The target was a MarR family winged helix-turn-helix transcriptional regulator from Alphaproteobacteria.

Target sequence: MVPEKQKNPTDLPQNAEDMICFAIYTAGHALNRMYNPLLRKLGLTYPQYITMTMLWQSGEITVGALAERLKLETNTLTPLLKRLEISGHIERRKSNDDARQVYVSVTRKGKEIQKYSSDITRCIIDATGYDVPVLEALVASISQLRDQVTESAEKLRSEG

Starting binder sequence: SDEYEALLAELAAEQGMTPEELENILDSYAGFPMQLVYDVEDFAEEQGLSPEEAHALGRRFFELIRLYHEENGIKFNPDDYAPLIQ

Predicted complex (target, then binder):
């Protein structure tokens, strides 16, 4: 057997607080804690809220296009949309041109809650202490990290 | 599946709700399993559970939403989340 290539742990951060995965996990939880009380007042979960933010920006959009923006498959998005429609925030309609396409739009009730989105955004931005351009750069960096790790993980599975 | 229905009923009863009520909650987290886990952990701490107890409950809800995704034919690879739920 060829000797296993030894990866020296001392070349990498050993403290949990220095690890990228721990930083991402704890930051995600901290942000969720900021969102939770704000969203509870609206009767929305975070996934529902993120879905609404996408719809407020896009206007009427197909389920397929919305799923792409959320980085979800369409069958994953369907239960989220079902709950939002039942609560009266959105409506769905079949396309006149292609009955397999379903369009999603925000109702008047769903538009009424958009006014609180500015307050939520302001609260989160204030909690970070960053200017908007800095936050945009951070989002880009985190998105690049997600994409690179995703690609690496897929490569590892194909080589295993 | 029997495994899903059993866990759903067990957790719903523990939380003082019907299985249907819990399933409606799972619908609201479809595709976002970690947001469910975070909210469960926060809720548990609000109810007086220790951080360790809250984390353990979060892992049970992660398993529930995993089974939920299987039950509904939703693509879900729990290995993608393994570091986050340990």
């Amino acid at each position: 057997m060829v000797p296993e290539k030894q990866k020296n742990p001392t070349d990498l951060p050993q403290n949990a607080e220095d690890m990228i995965c721990f930083a991402i996990y704890t930051a995600g939880h901290a942000l969720n804690r900021m969102y939770n009380p704000l969203l509870r007042k609206l009767g929305l979960t975070y996934p529902q809220y993120i879905t609404m933010t996408m719809l407020w920006q896009s206007g009427e959009i197909t389920v397929g296009a919305l799923a792409e923006r959320l980085k979800l498959e369409t069958n994953t998005l369907t239960p989220l949309l079902k709950r939002l429609e039942i609560s009266g925030h959105i409506e769905r309609r079949k396309s006149n041109d292609d009955a397999r396409q379903v369009y999603v739009s925000v109702t008047r009730k769903g538009k009424e809650i958009q006014k609180y989105s500015s307050d939520i955004t302001r609260c989160i931005i204030d909690a970070t202490g960053y200017d908007v351009p800095v936050l945009e750069a951070l989002v880009a960096s985190i998105s690049q990290l997600r994409d690179q790790v995703t690609e690496s993980a897929e490569k590892l599975r194909s080589e295993g | 599946s029997d495994e899903y229905e059993a866990l759903l009923a067990e957790l719903a009863a523990e939380q003082g709700m019907t299985p249907e009520e819990l399933e409606n909650i799972l619908d609201s987290y479809a595709g976002f399993p970690m947001q469910l886990v975070y909210d469960v952990e926060d809720f548990a701490e609000e109810q007086g559970l220790s951080p360790e107890e809250a984390h353990a409950l979060g892992r049970r809800f992660f398993e529930l939403i995993r089974l939920y995704h299987e039950e509904n034919g939703i693509k879900f690879n729990p290995d993608d989340y393994a570091p986050l739920i340990q």

All structures and binding outcomes described here were computational predictions, and none was measured.

Trial 1 made the replacements Y29S, I74N and L84V in the starting binder, the first parent, and predicted affinity decreased sharply. Binder Y29 had rested against target T45 and P47, I74 against target N75 and T76, and L84 against target Y25. The variant could not be placed reliably on the target. Each new side chain was smaller or more polar, so lost nonpolar contact was a plausible cause. The parent was kept.

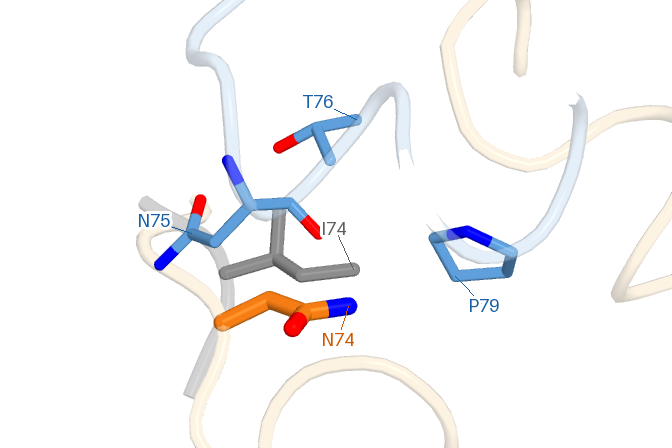
Binder replacement I74N near target N75, T76 and P79, with the old side chain in gray, the new one in orange and target residues in blue. Throughout, dashed lines are the polar contacts of just the one model drawn; only those that persist from model to model count as bonds in the text.

Trial 2 introduced N24D and Y38W, and the variant scored above the parent. In binder helix 2, N24 had hydrogen bonded to target R83, whereas the negatively charged D24 formed a salt bridge with it. In helix 3, W38 lay against target Y25, G28, H29 and N32 as the tyrosine had, and added a hydrogen bond to Y25. Charge pairing and the broader ring may both have helped, although the salt bridge from binder E45 to target R33 was lost. Both replacements passed into the new parent.

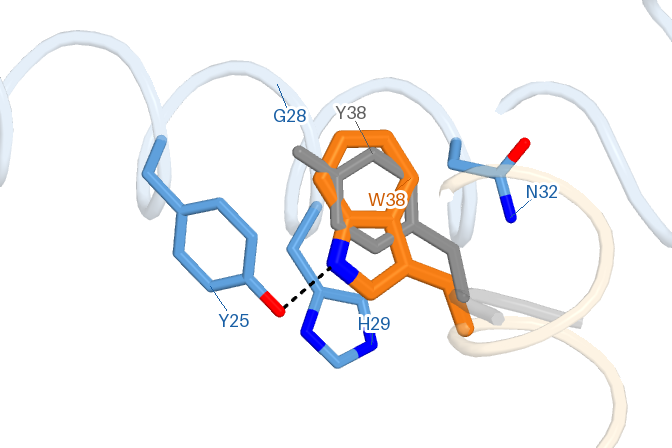
Binder replacement Y38W beside target Y25, G28, H29 and N32.

In trial 3, D27E and Q35E gave a design that was expected to be a weaker binder. In helix 2, E27 still touched target P79 and R83 but lacked the salt bridge that D27 had made with target K82. In helix 3, E35 touched target P47 as well as Y46. Elsewhere, binder E45 regained its salt bridge, but the hydrogen bonds from binder S28 to target Q48 and from binder G73 to target N75 disappeared. The polar losses may have outweighed the gains, and the parent stayed.

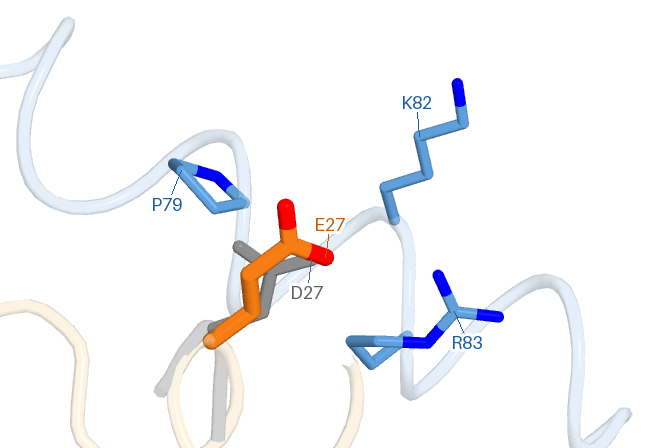
Binder replacement D27E with target P79, K82 and R83.

Trial 4 combined D27E, S28D and Q35E, and predicted affinity increased. In helix 2, S28 had hydrogen bonded to target T45 and Q48. D28 bonded to both, pressed against target P47, Q48 and L80, and formed a salt bridge with target R83. Binder E27 now paired with R83 too, while E35 stayed against target Y46.

Only S28D separated this variant from that of trial 3, so it accounted for the reversal. Its short acidic side chain appeared to suit a site offering both hydrogen bond donors and a positive charge. All three replacements were carried forward.

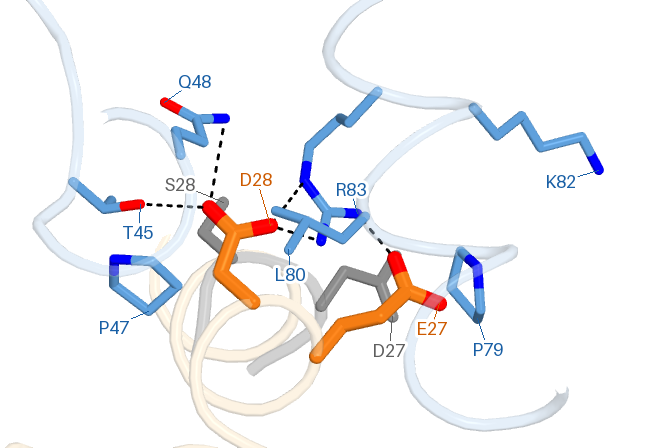
Binder replacements S28D and D27E among target T45, P47, Q48, P79, L80, K82 and R83.

Trial 5, with E35Y and E45S in helix 3, was inferior to the parent by the score. Binder Y35 kept the contact with target Y46, added a hydrogen bond to it and reached target N32. Binder S45, short and uncharged, lost the salt bridge with target R33 and found no lasting partner. That loss may have cost more than the tyrosine supplied, but the two effects were not separated. Neither replacement was kept.

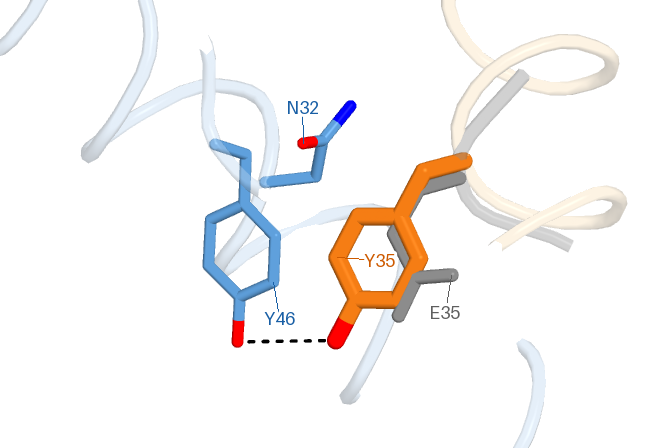
Binder replacement E35Y next to target N32 and Y46.

The replacements D24E, Y29L and M34F in trial 6 made the design much less likely to bind, by the model. Binder E24 still touched target R83 but lacked the salt bridge and backbone hydrogen bond of D24. Binder L29 reached target P47 but no longer T45, and F34 met target Y25 much as the methionine had. The weaker attachment of helix 2 offered a likely explanation, and the parent was retained.

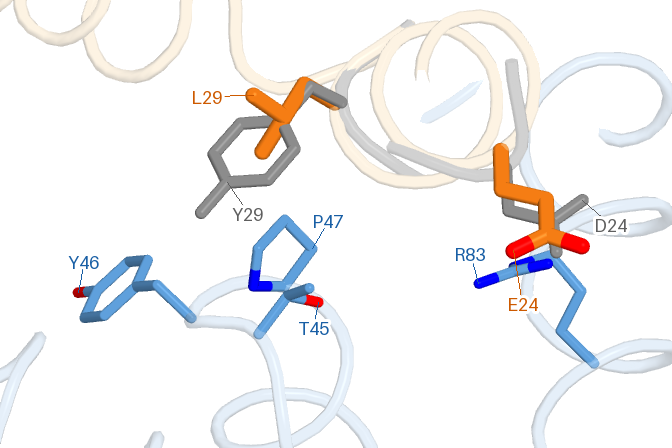
Binder replacements Y29L and D24E with target T45, Y46, P47 and R83.

Trial 7 made D24N, W38Y and L49M, and the variant scored far below the parent. Without its charge, binder residue 24 merely touched target R83, and nearby D28 lost its hydrogen bond to target T45. Binder Y38 covered the same target residues as the tryptophan and hydrogen bonded to the backbone of Y25. Loop residue 49 made no persistent contact in either form. Reversing the replacements of trial 2 thus supported their value as a pair, although L49M might also have contributed. The parent stood.

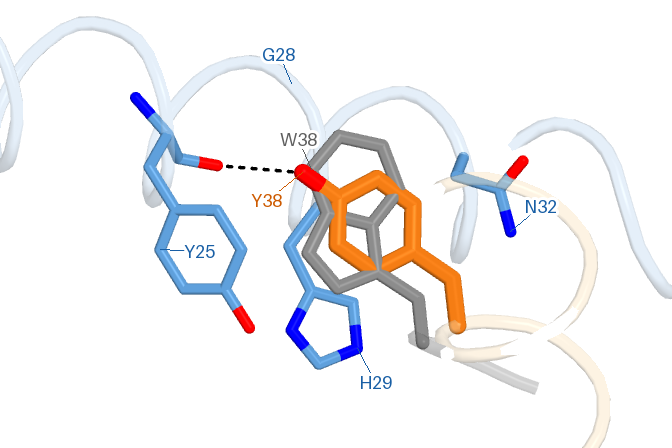
Binder replacement W38Y beside target Y25, G28, H29 and N32.

With A44V, R59S and Y68F, trial 8 was superior to the parent by the score. Binder position 44 lay in helix 3, and positions 59 and 68 in helix 4. None held a contact with the target before or after, so the contacts did not explain the result. An effect on the binder's own packing or charge was possible. This variant became the parent.

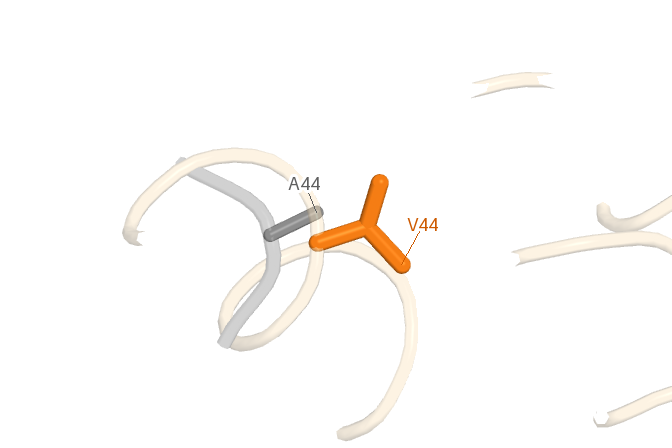
Binder replacement A44V, with no target residue near enough to be drawn.

Trial 9 introduced D28K, A30L and D39E, and predicted affinity fell steeply. No dependable model of the complex emerged. In the parent, binder D28 had paired with target R83, A30 had grazed target T76, and D39 had hydrogen bonded to target N32 and N36. A lysine facing an arginine would be repelled, and the longer side chains at 30 and 39 might have fitted poorly. All three were discarded.

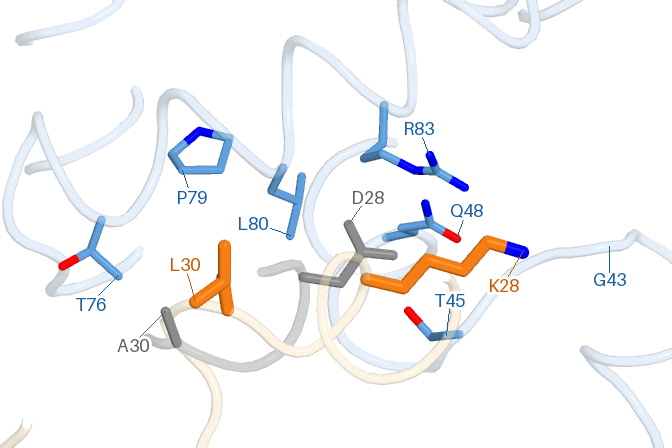
Binder replacements D28K and A30L near target T45, Q48, T76, P79, L80 and R83.

In trial 10, A30S, F32R and D39K produced what was expected to be a far weaker binder, and its position on the target was uncertain. Binder F32, in the loop between helices 2 and 3, had nestled against target Y46, P47, I50 and L72, a largely nonpolar patch ill suited to arginine. Lysine at binder position 39 could not accept hydrogen bonds as aspartate could. Either change might have outweighed the modest one at position 30. The parent was unchanged.

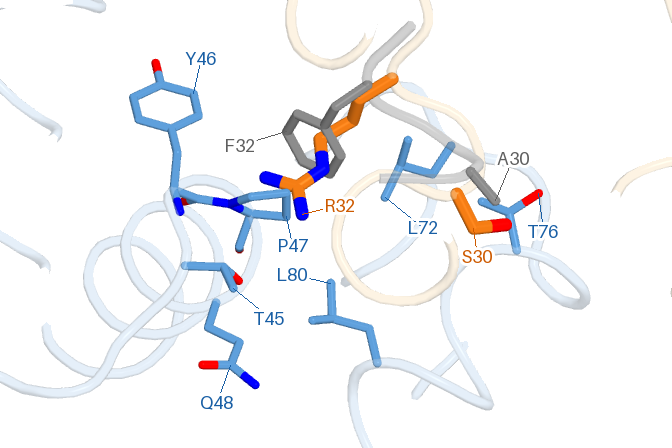
Binder replacements F32R and A30S, laid onto the parent's pose, near target T45, Y46, P47, Q48, L72, T76 and L80.

Trial 11 paired E27Q with F32H and scored below the parent. Binder Q27 remained against target P79 and R83 but, being neutral, lost the salt bridge. The smaller, more polar ring of binder H32 reached target P47 and L72 but no longer Y46 or I50. Similar shapes seemed insufficient to stand in for charge at one site and nonpolar bulk at the other. Neither replacement was adopted.

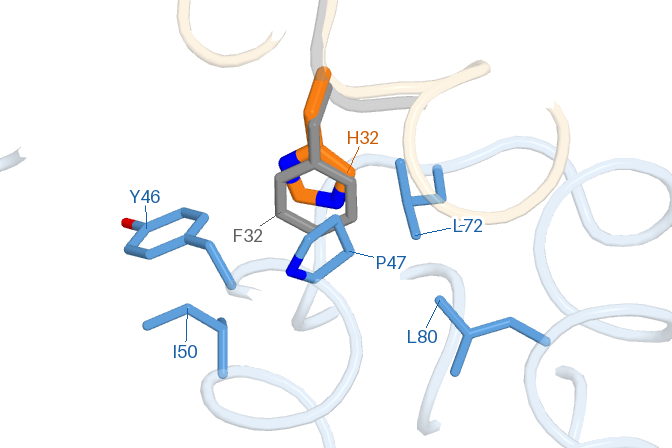
Binder replacement F32H with target Y46, P47, I50, L72 and L80.

Predicted affinity decreased greatly in trial 12, which made E27N, D28E and E35I. Binder N27 touched target P79 but lost hold of R83. Binder E28 preserved the hydrogen bonds to target T45 and Q48 and the salt bridge to R83, while I35 still met target Y46. Elsewhere, binder F32 lost contact with target I50. The losses at 27 and 32 may have mattered, but the contacts only partly explained so large a drop. The parent remained.

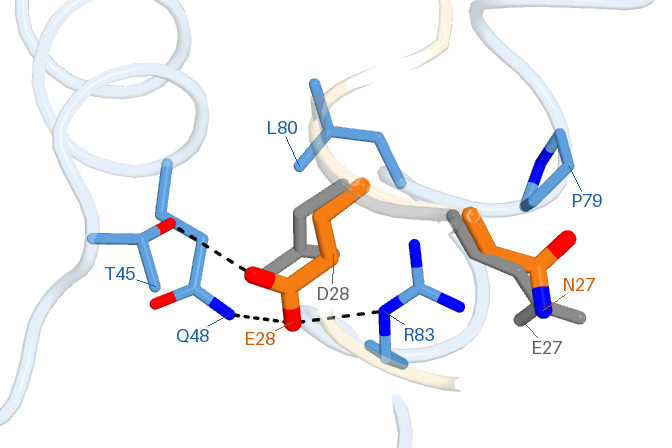
Binder replacements D28E and E27N with target T45, Q48, P79, L80 and R83.

Trial 13 brought in D24W, G31L and W38M, and the design was far less likely to bind, by the model. No reliable arrangement of the complex was found. The replacements removed an acidic partner of target R83, added bulk at a loop glycine that had skimmed target L72 and T76, and took away the ring lying along target Y25, G28, H29 and N32. Any of these could have disrupted the interface, and none was kept.

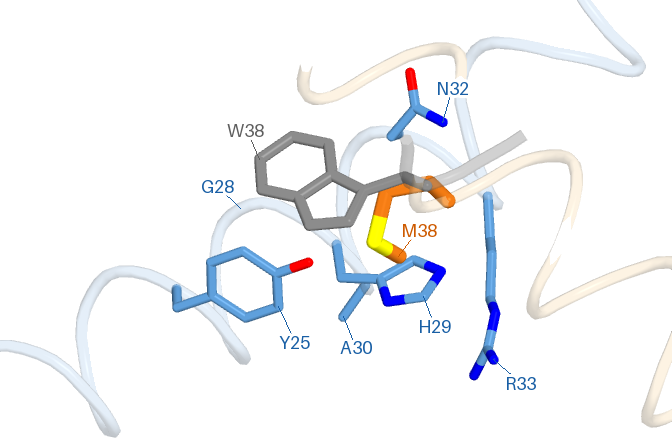
Binder replacement W38M, laid onto the parent's pose, near target Y25, G28, H29, A30, N32 and R33.

The variant of trial 14, carrying D28P, E35N and D42E, was greatly inferior by the score. It too could not be positioned with confidence. Proline removed the binder carboxylate that had engaged target T45, Q48 and R83, and might have distorted helix 2. Binder E35 had touched target Y46, while D42 had hydrogen bonded to target H29 and paired with R33, and a longer acid might have missed that geometry. The parent was retained.

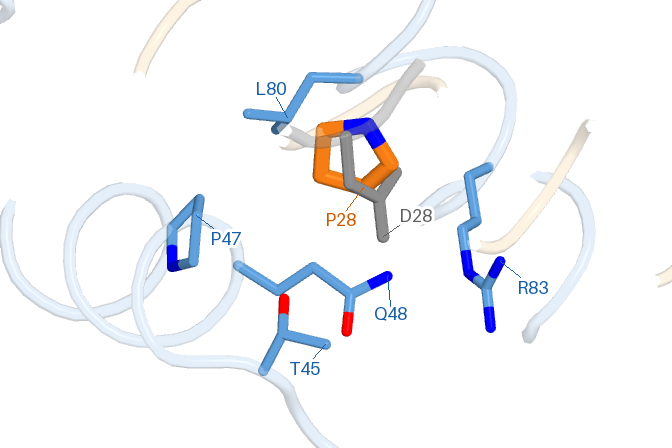
Binder replacement D28P near target T45, P47, Q48, L80 and R83.

Trial 15 made D28E, Y29N and E35D, and a much weaker binder was predicted. Binder E28 held target Q48 and R83 but lost the hydrogen bond to T45. Binder N29 only brushed target P47, where the tyrosine had covered both T45 and P47. A new hydrogen bond from binder D35 to target N32 apparently did not offset this loosening of helix 2. With trial 12, this suggested that the length of the acid at 28 mattered, although D28E was never tried alone. The parent stayed.

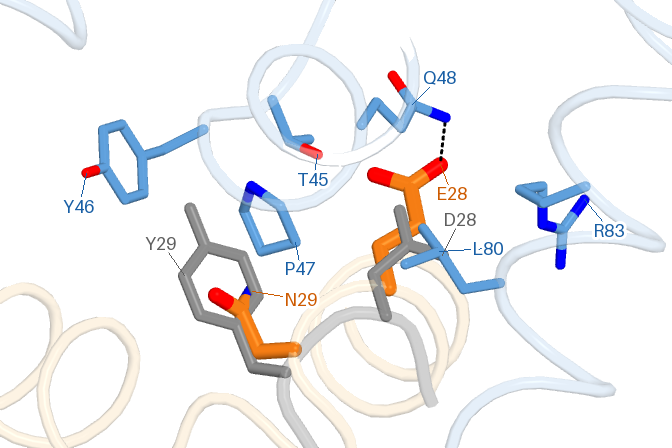
Binder replacements D28E and Y29N with target T45, Y46, P47, Q48, L80 and R83.

In trial 16, E27Y, Y29V and F32I lowered predicted affinity markedly and left the binder's placement unresolved. Binder position 27 lost the charge that had paired with target R83. Positions 29 and 32 exchanged the flat rings that had flanked target P47 for smaller, branched side chains, which probably covered that surface less well despite being nonpolar. The variant was set aside.

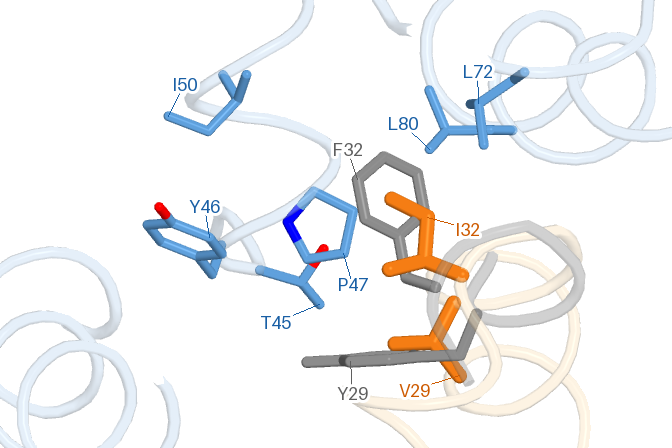
Binder replacements F32I and Y29V near target T45, Y46, P47, I50, L72 and L80.

Trial 17 combined E27D, D28G and Y29N and scored far below the parent. Binder D27 kept a salt bridge with target R83, and N29 still touched target T45 and P47. Glycine at binder position 28, however, offered only a backbone hydrogen bond to target T45, abandoning Q48 and R83. Binder F32 also slipped from target Y46 and I50 toward L80. The missing aspartate at 28 was a plausible cause, in keeping with trial 4, and the parent was kept.

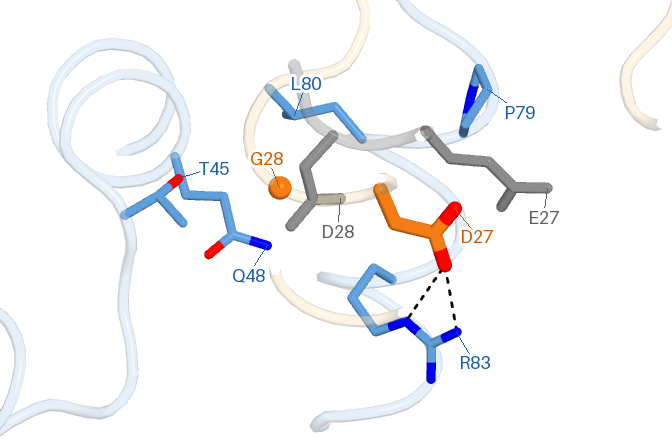
Binder replacements D28G and E27D with target T45, Q48, P79, L80 and R83.

With D24E and F32Y in trial 18, predicted affinity was essentially unchanged. Binder E24 kept the backbone hydrogen bond to target R83 without the salt bridge. Binder Y32 stayed against target Y46, P47 and L72 but left I50. Both conservative replacements seemed tolerable together, which suggested that D24E alone did not explain the drop in trial 6. The parent was not displaced.

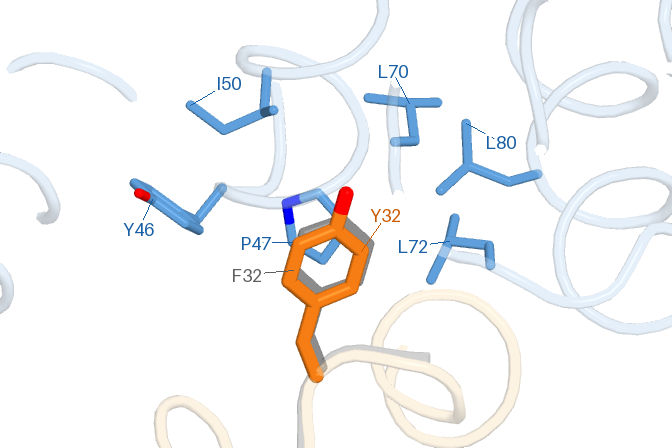
Binder replacement F32Y with target Y46, P47, I50, L70, L72 and L80.

The best design overall came from trial 8 and carried N24D, D27E, S28D, Q35E, Y38W, A44V, R59S and Y68F. It scored far above the starting binder, and its interface was predicted with confidence.

Final binder sequence: SDEYEALLAELAAEQGMTPEELEDILEDYAGFPMELVWDVEDFVEEQGLSPEEAHALGSRFFELIRLFHEENGIKFNPDDYAPLIQ

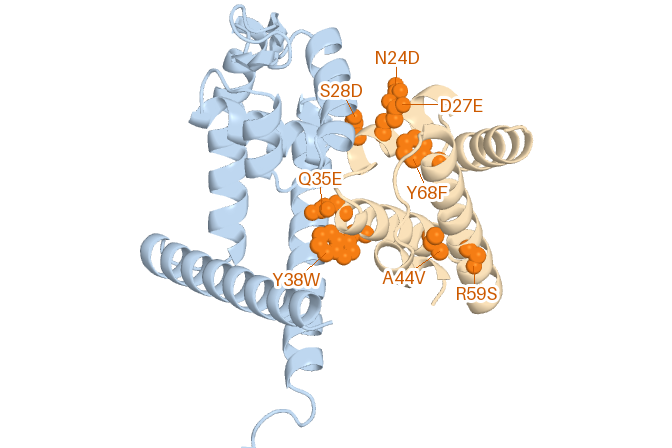
The whole final complex, with the target in pale blue, the binder in pale orange and the side chains that differ from the start as orange spheres.

For this target, the predictions favored acidic side chains at binder positions 24, 27 and 28, gathered around target R83. The clearest evidence supported aspartate at 28, which also hydrogen bonded to target T45 and Q48. They favored aromatic rings as well: tyrosine at 29 against target T45 and P47, phenylalanine or tyrosine at 32 in the nonpolar patch around target Y46, P47 and L72, and tryptophan at 38 along target Y25, G28, H29 and N32. Polar and acidic residues of binder helix 3 completed the modelled interface, with E35 against target Y46, D39 bonding to target N32 and N36, E41 to target Y25, D42 to target H29 and R33, and E45 to target R33.

The predictions disfavored designs that removed or reversed the negative charges facing the target's arginines, replaced aspartate at 28, or put smaller or charged side chains in place of the rings at 29 and 32. Because the replacements were made in groups, most of these preferences remained inferences rather than isolated effects.